Reshaping a minibinder against the protein Q9VHN3

The target is the protein with UniProt accession Q9VHN3. Its binding site consists mostly of loops and strands, with a contribution from a helix, and mixes aromatic and methionine side chains with charged groups and accessible backbone.

Target sequence: MDPDDDLVLENEAEEIERLQLPEELKKPIDPEEEDERVARIEFNCSGCEMHEMVHYFGRKPPFALGVIYPEDNYVMRDPFQPPPPRWQSKPEYYIAMGTKCSICSKTVCKDPGCSFYYTASFCLPCGKEELKNWPPEAQARIRKQMSVSQGRQT

Starting minibinder, 115 residues: SPELEERLLEKLGDNSETVIVIIVGDDPEELEEALEEIVEEAERLGIETIVRVEDGIIVVLVRNLDEETAERIAELAEELAERLGVEVTVVIVEGLSVNWAMTLAWELLERLEEE

This is the structural model for those sequences.
């Protein structure tokens, strides 16, 4: 009577049972990645009523690989689309919500009724004061943006 | 929700033109020089630039509020291609927010690599 035949069969069953738990092993477990998907940064536009939670504030959002903003931006992962699978090297979708005014540091969204950009971002009150110092061509361009925005807001 | 998406697109959408500049090259020093010159010109014009860098350099220019400014950037990009030996593609799109311009630039890059 040879018990080794029974042990070989039992070893294969244990091997199969261990392999049948591999869904956790097949998933890359990355606690840092899960933390990054939680939106913990509050974004409140001082120029309108926009309030959202975002994932990042800075120039180089880690989930938007290779993207560099000229100034710090409030950036969220796109809440409307799932992230691409890790094995596809496709960029993740994201939304840049706004920035801080370069003068008063108030948070403003990118709506032309709340802020505009010329060399830096400005809320409308600060930008209107700075506008006088800019080249006439730039002044005309920015004033045109503001008048179009006011028409859309009505 | 669809209502949130529509509200975000309305608030963050832009009716201005966006210039997408795609720069491809094998020499990192030439790519860096091309990027720096485009960024410096955009800064002189007061234009916000958002860049993406990976195995190539993608320069996306944002909020170019008129056609003449877009043409100035395109002319610089063509001059850089000839002088530095980098490949440059310039696309001007209307009514596209900066958020969607980066996605479009990536899809254009993938199409160019397939050709």
């Amino acid at each position: 009577m040879d018990p080794d035949d029974d042990l070989v069969l039992e070893n294969e069953a244990e091997e199969i049972e261990r392999l049948q738990l591999p869904e956790e092993l097949k998933k890359p477990i990355d606690p840092e990645e899960e933390d990054e998907r939680v939106a913990r940064i509050e974004f409140n536009c001082s120029g309108c009523e926009m309030h959202e939670m975002v994932h990042y504030f800075g120039r180089k959002p880690p989930f938007a690989l290779g993207v560099i903003y000229p100034e710090d931006n409030y950036v969220m992962r796109d809440p409307f689309q799932p992230p691409p699978p890790r094995w596809q090297s496709k960029p993740e979708y994201y939304i840049a919500m706004g920035t801080k005014c370069s003068i008063c540091s108030k948070t403003v969204c990118k709506d032309p009724g709340c802020s505009f950009y010329y060399t830096a971002s400005f809320c409308l009150p600060c930008g209107k004061e700075e506008l006088k110092n800019w080249p006439p061509e730039a002044q005309a361009r920015i004033r045109k943006q503001m008048s179009v925005s006011q028409g859309r807001q009505t | 929700s669809p209502e949130l998406e529509e509200r975000l697109l309305e608030k963050l959408g832009d009716n201005s033109e966006t210039v997408i500049v795609i720069i491809v090259g094998d020499d990192p020093e030439e790519l860096e020089e091309a990027l720096e010159e485009i960024v410096e010109e955009a800064e002189r014009l007061g234009i916000e630039t958002i860049v993406r860098v990976e195995d190539g350099i993608i320069v996306v220019l944002v909020r170019n509020l008129d056609e003449e400014t877009a043409e100035r950037i395109a002319e610089l990009a063509e001059e850089l291609a000839e002088r530095l030996g980098v490949e440059v593609t310039v696309v001007i799109v209307e009514g596209l927010s900066v958020n969607w311009a980066m996605t479009l630039a990536w899809e254009l890059l993938e199409r160019l690599e397939e050709e």

None of these binders has been made or tested, so every structure and every effect on binding is a prediction.

In the starting design, the binder's first helix lays Leu8 and Leu12 against target Met97, while its Lys11 forms a salt bridge with target Asp111. Its second strand pairs with the backbone of target Gly66 and Ile68, and its fourth helix rests on target Tyr93, Tyr94 and Ile95. Each step ranks a variant against the running best, initially this design. All mutations are in the binder.

Step 1. Putting aspartate in place of Arg63 should make binding no different. The arginine, on the third strand, only grazes target Lys110. Reversing its charge might seem attractive beside a lysine, but the shorter aspartate finds no lasting partner. The starting design stays.

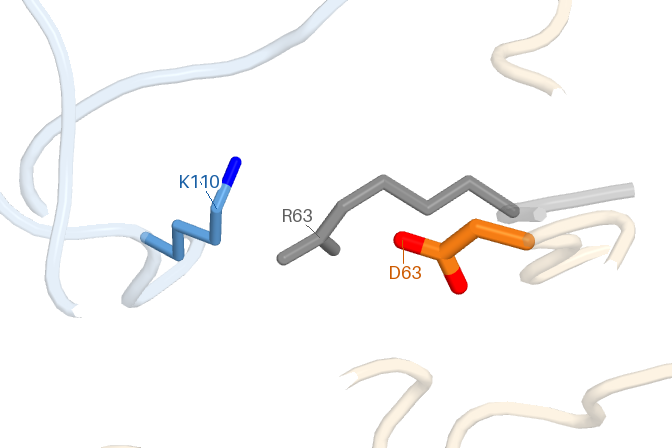
Aspartate in place of Arg63 near target Lys110, with the old side chain gray, the new one orange and target residues blue. These views use one predicted model apiece and draw its polar contacts as dashes; a bond that most other predictions lack is treated as absent in the text.

Step 2. The variant with serine in place of Ile47 shows a large gain in predicted affinity. In this loop, isoleucine brushes target Tyr117, and serine brushes both that residue and target Arg141. Binder Asn64 gains a backbone hydrogen bond to the same arginine, while binder Met102 loosens from target Tyr94. These modest changes hardly explain so large a gain, though a small polar residue may let the loop settle better. This variant becomes the running best.

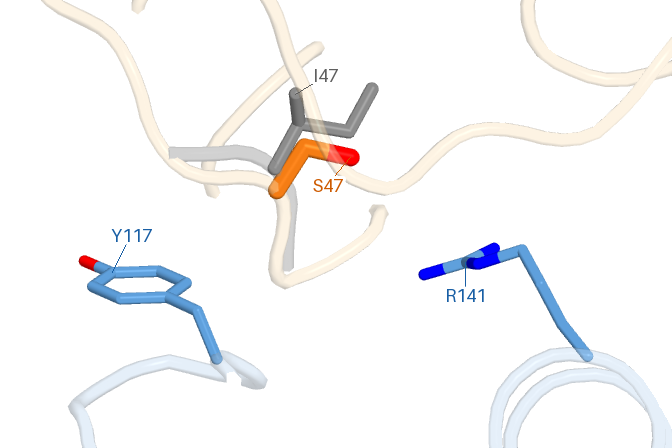
Serine in place of Ile47, with target Tyr117 and Arg141.

Step 3. With methionine in place of both Glu5 and Gly46, and glutamine in place of Asn64, the computed outcome is strongly negative for binding. In the running best, Glu5 lies against target Phe80, Gly46 makes a backbone-to-backbone hydrogen bond with target Thr119, and Asn64 bonds to target Arg141. The variant cannot be placed reliably, so its contacts cannot show which mutation is responsible. None is kept.

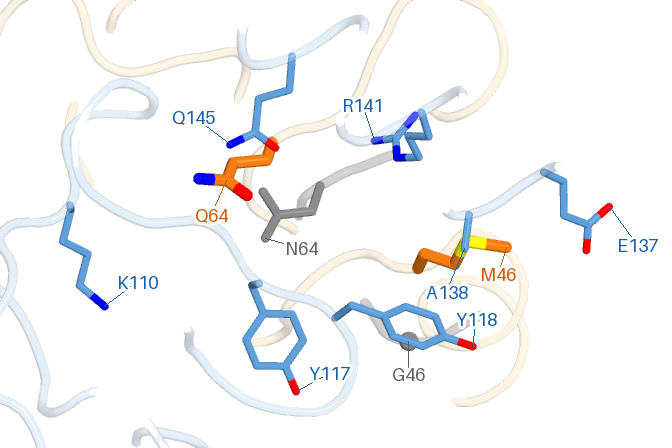
Methionine in place of Gly46 and glutamine in place of Asn64, with target Tyr118, Arg141 and Gln145.

Step 4. Carrying tryptophan in place of Glu5 and glutamine in place of Leu65, the binder is predicted to roughly match the running best. The large ring on the first helix trades target Phe80 for a patch including target Met76, Tyr93, Tyr94 and Ile95, while the loop glutamine only skims target Gln145. However, the binder shifts and its Arg7 loses a salt bridge to target Glu52, which may offset the new packing. Both mutations are dropped.

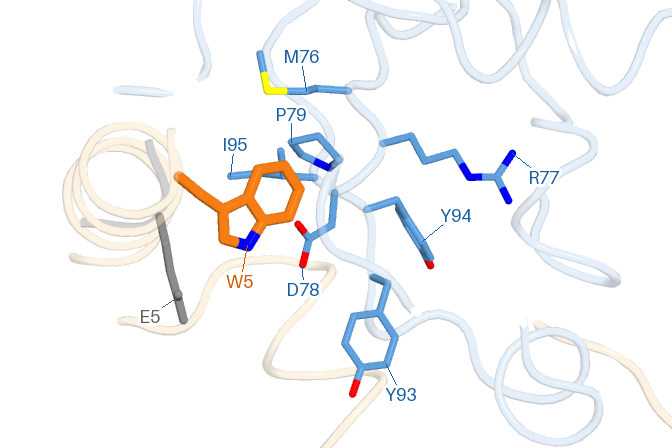
Tryptophan in place of Glu5, with target Met76, Tyr93, Tyr94 and Ile95.

Step 5. With leucine in place of Gly13, tryptophan in place of Gly46 and glutamine in place of Val53, predicted engagement of the target wanes sharply. Beforehand, binder Gly13 lightly touches target Pro112, and binder Gly46 and Val53 bond to the backbone of target Thr119 and Gly66, respectively. No dependable arrangement emerges afterward. The new side chains may disturb those backbone pairings, and the running best stands.

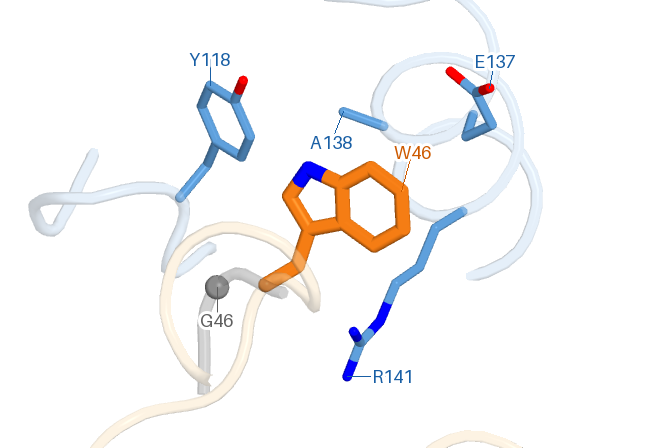
Tryptophan in place of Gly46, with the old binder overlaid on the new pose, beside target Tyr118, Ala138 and Arg141.

Step 6. When phenylalanine in place of both Glu5 and Met102 is modelled with isoleucine in place of Trp100, the complex is stabilized. Binder Phe5 keeps the contact with target Phe80 and adds target Pro79 and Ile95. On the fourth helix, Phe102 packs against target Val67, whereas methionine only grazed target Tyr94. Binder position 100 has no steady contact either way. The rings plausibly suit these nonpolar surfaces, although no mutation is tested alone. All three are carried forward.

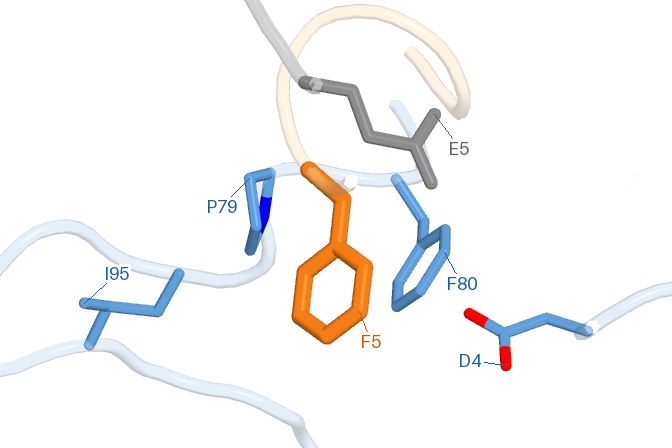
Phenylalanine in place of Glu5, with target Pro79, Phe80 and Ile95.

Step 7. Valine in place of Pro2, tyrosine in place of Gly46 and arginine in place of Val98 should make binding much weaker. Binder position 2 still only brushes target Phe80. The tyrosine reaches target Tyr118, Pro135, Ala138 and Arg141, but the backbone bond to target Thr119 disappears, as does the one from binder Leu45 to target Arg141. The new arginine also brings positive charge close to target Lys110. Lost hydrogen bonds and repulsion could both contribute, and the variant is set aside.

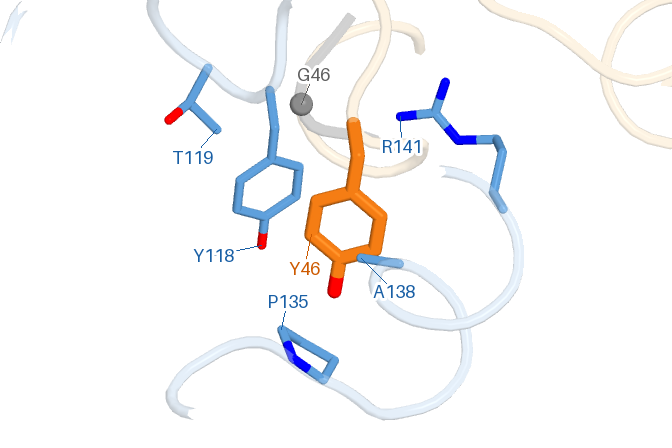
Tyrosine in place of Gly46, with target Tyr118, Thr119, Pro135, Ala138 and Arg141.

Step 8. The variant with valine in place of Asn15, tyrosine in place of Arg52 and tryptophan in place of Thr103 shows little change in predicted affinity. Each keeps its old neighbors and adds others: the loop valine reaches target Pro112, Gln145 and Ser149, the strand tyrosine target Pro91, and the helical tryptophan target Lys90. Yet binder Phe102 leaves target Val67, so gains and losses may cancel. Nothing is retained.

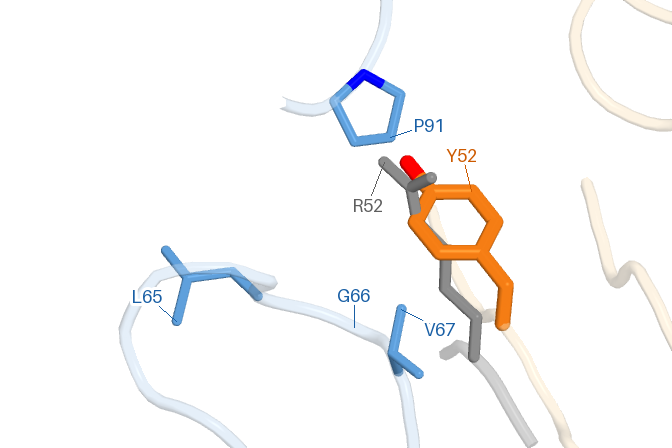
Tyrosine in place of Arg52, with target Gly66, Val67 and Pro91.

Step 9. With tryptophan in place of Ser47 and isoleucine in place of Val98, computed binding falls far below the running best. Like serine, the tryptophan only skims target Tyr117 and Arg141, and the isoleucine loses valine's faint touch on target Tyr69. The binder shifts, and its Leu45 loses the bond to target Arg141. Together with step 2, this suggests that bulk at position 47 hinders the loop, though the isoleucine may share the blame. Neither is kept.

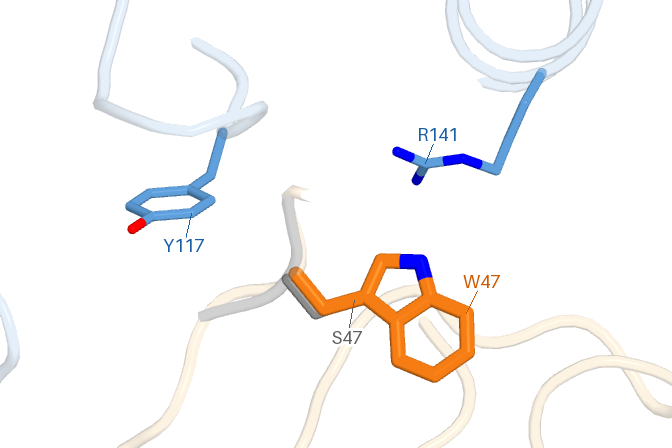
Tryptophan in place of Ser47, with the old binder overlaid on the new pose, beside target Tyr117 and Arg141.

Step 10. Carrying valine in place of Thr49, glutamate in place of Val98 and arginine in place of Thr103, the binder forms a slightly stronger predicted interaction. On the fourth helix, Glu98 now lies against target Tyr69, and Arg103 preserves the contact with target Tyr93. On the second strand, Val49 stays at the fringe of target Ile68 and Pro70. Binder Asn15 and Ser16 also gain contacts with target Gln145. The small benefit cannot be assigned to one mutation, and all three join the running best.

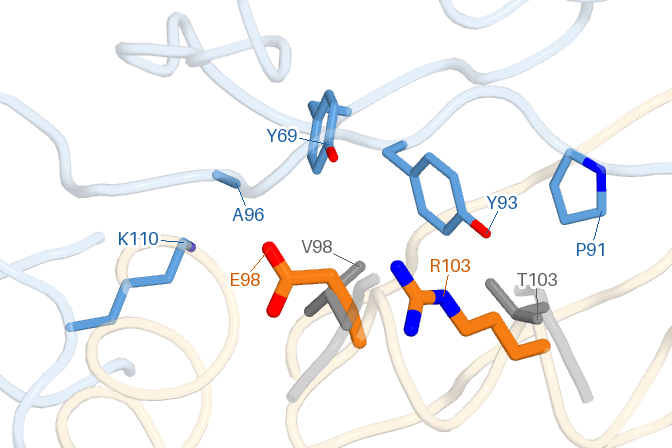
Glutamate in place of Val98 and arginine in place of Thr103, with target Tyr69, Tyr93 and Lys110.

Step 11. With leucine in place of Gly46 and methionine in place of Asn99, modelled engagement drops steeply. The glycine and asparagine had hydrogen bonded to the backbone of target Thr119 and Tyr94, respectively, and the variant has no trustworthy placement. Methionine cannot reproduce an amide's hydrogen bonding, but replacement of Gly46 is the feature shared with steps 3, 5 and 7. The running best is unchanged.

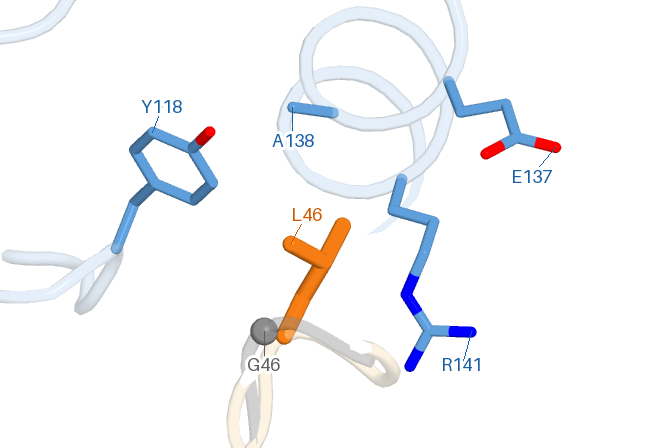
Leucine in place of Gly46, with the old binder overlaid on the new pose, beside target Tyr118, Ala138 and Arg141.

Step 12. When isoleucine in place of Arg103 is modelled, the stability of the complex is essentially unaffected. Both side chains rest on target Tyr93, suggesting that this contact needs no positive charge. Nearby, binder Glu98 and Asn99 exchange target Tyr69 and Tyr94 for target Ala96 and Ile95. The arginine stays.

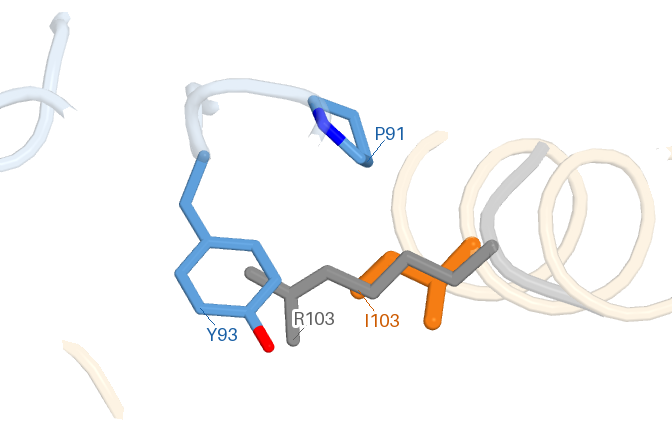
Isoleucine in place of Arg103, with target Pro91 and Tyr93.

Step 13. Proline in place of Asn15 and glutamine in place of Asn99 are expected to leave binding about the same. The proline keeps target Pro112 but gives up target Val148 and the hydrogen bond to target Gln145. The longer glutamine retains the bond to target Tyr94 and reaches target Pro91 and Ile95, perhaps compensating. Neither is adopted.

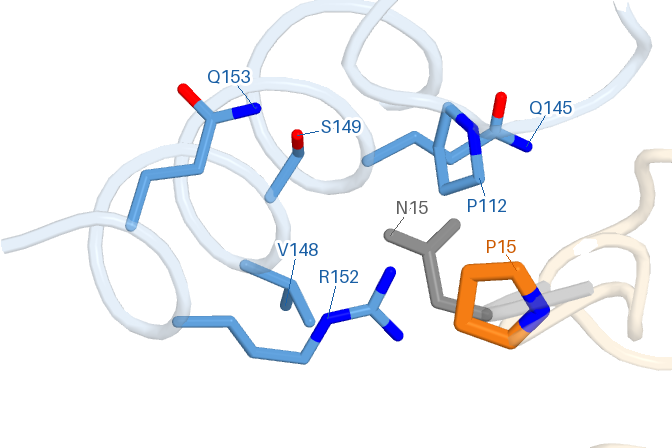
Proline in place of Asn15, with target Pro112, Gln145 and Val148.

Step 14. The variant with serine in place of Asn64, tyrosine in place of Arg72 and methionine in place of Glu98 loses predicted affinity. The serine lacks asparagine's backbone hydrogen bonds to target Arg141 and Gln145, and the methionine leaves target Tyr69. Position 72, on the binder's third helix, has no steady contact before or after. The binder also shifts, breaking its salt bridge to target Asp111. Any of these losses could matter, and the mutations are discarded.

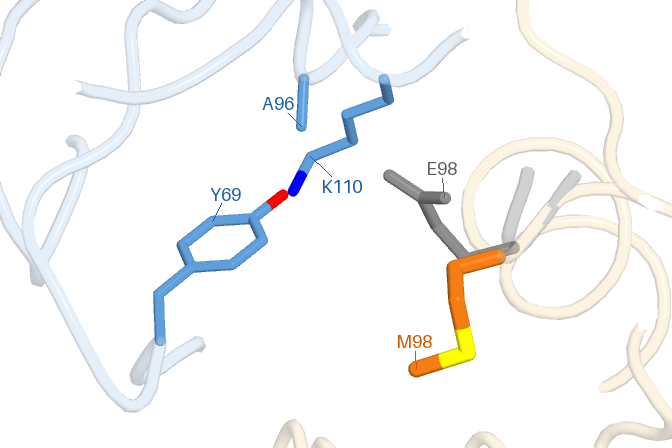
Methionine in place of Glu98, with target Tyr69, Ala96 and Lys110.

The overall best is the design from step 10, carrying Phe5, Ser47, Val49, Glu98, Ile100, Phe102 and Arg103. It has a confidently modelled interface and is predicted to bind far better than the start.

Final sequence: SPELFERLLEKLGDNSETVIVIIVGDDPEELEEALEEIVEEAERLGSEVIVRVEDGIIVVLVRNLDEETAERIAELAEELAERLGVEVTVVIVEGLSENIAFRLAWELLERLEEE

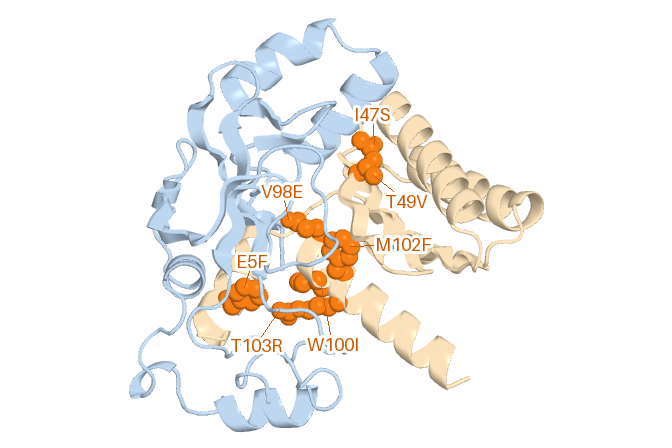
The whole final complex, with the target pale blue, the binder pale orange and side chains that differ from the start as orange spheres.

The predictions favor a binder that meets this target backbone to backbone, through binder Gly46, Val51 and Val53, with a small residue at position 47. Serine there is the only single mutation to give a large predicted gain. They also favor nonpolar side chains along the first helix: in the final model, binder Phe5 covers target Tyr93 through Ile95, and binder Leu8 and Leu12 meet the target's methionines. On the fourth helix, phenylalanine at 102 and glutamate at 98 are favored as parts of combined changes, while position 103 appears tolerant. Polar support comes from binder Lys11, Asn64 and Asn99.

The predictions argue against large side chains at binder position 46, where every replacement tried comes with a large loss, although always alongside other mutations. More tentatively, they disfavor bulk at 47 and positive charge at 98 near target Lys110. Extra packing appears to offer little when it displaces interactions the binder already has.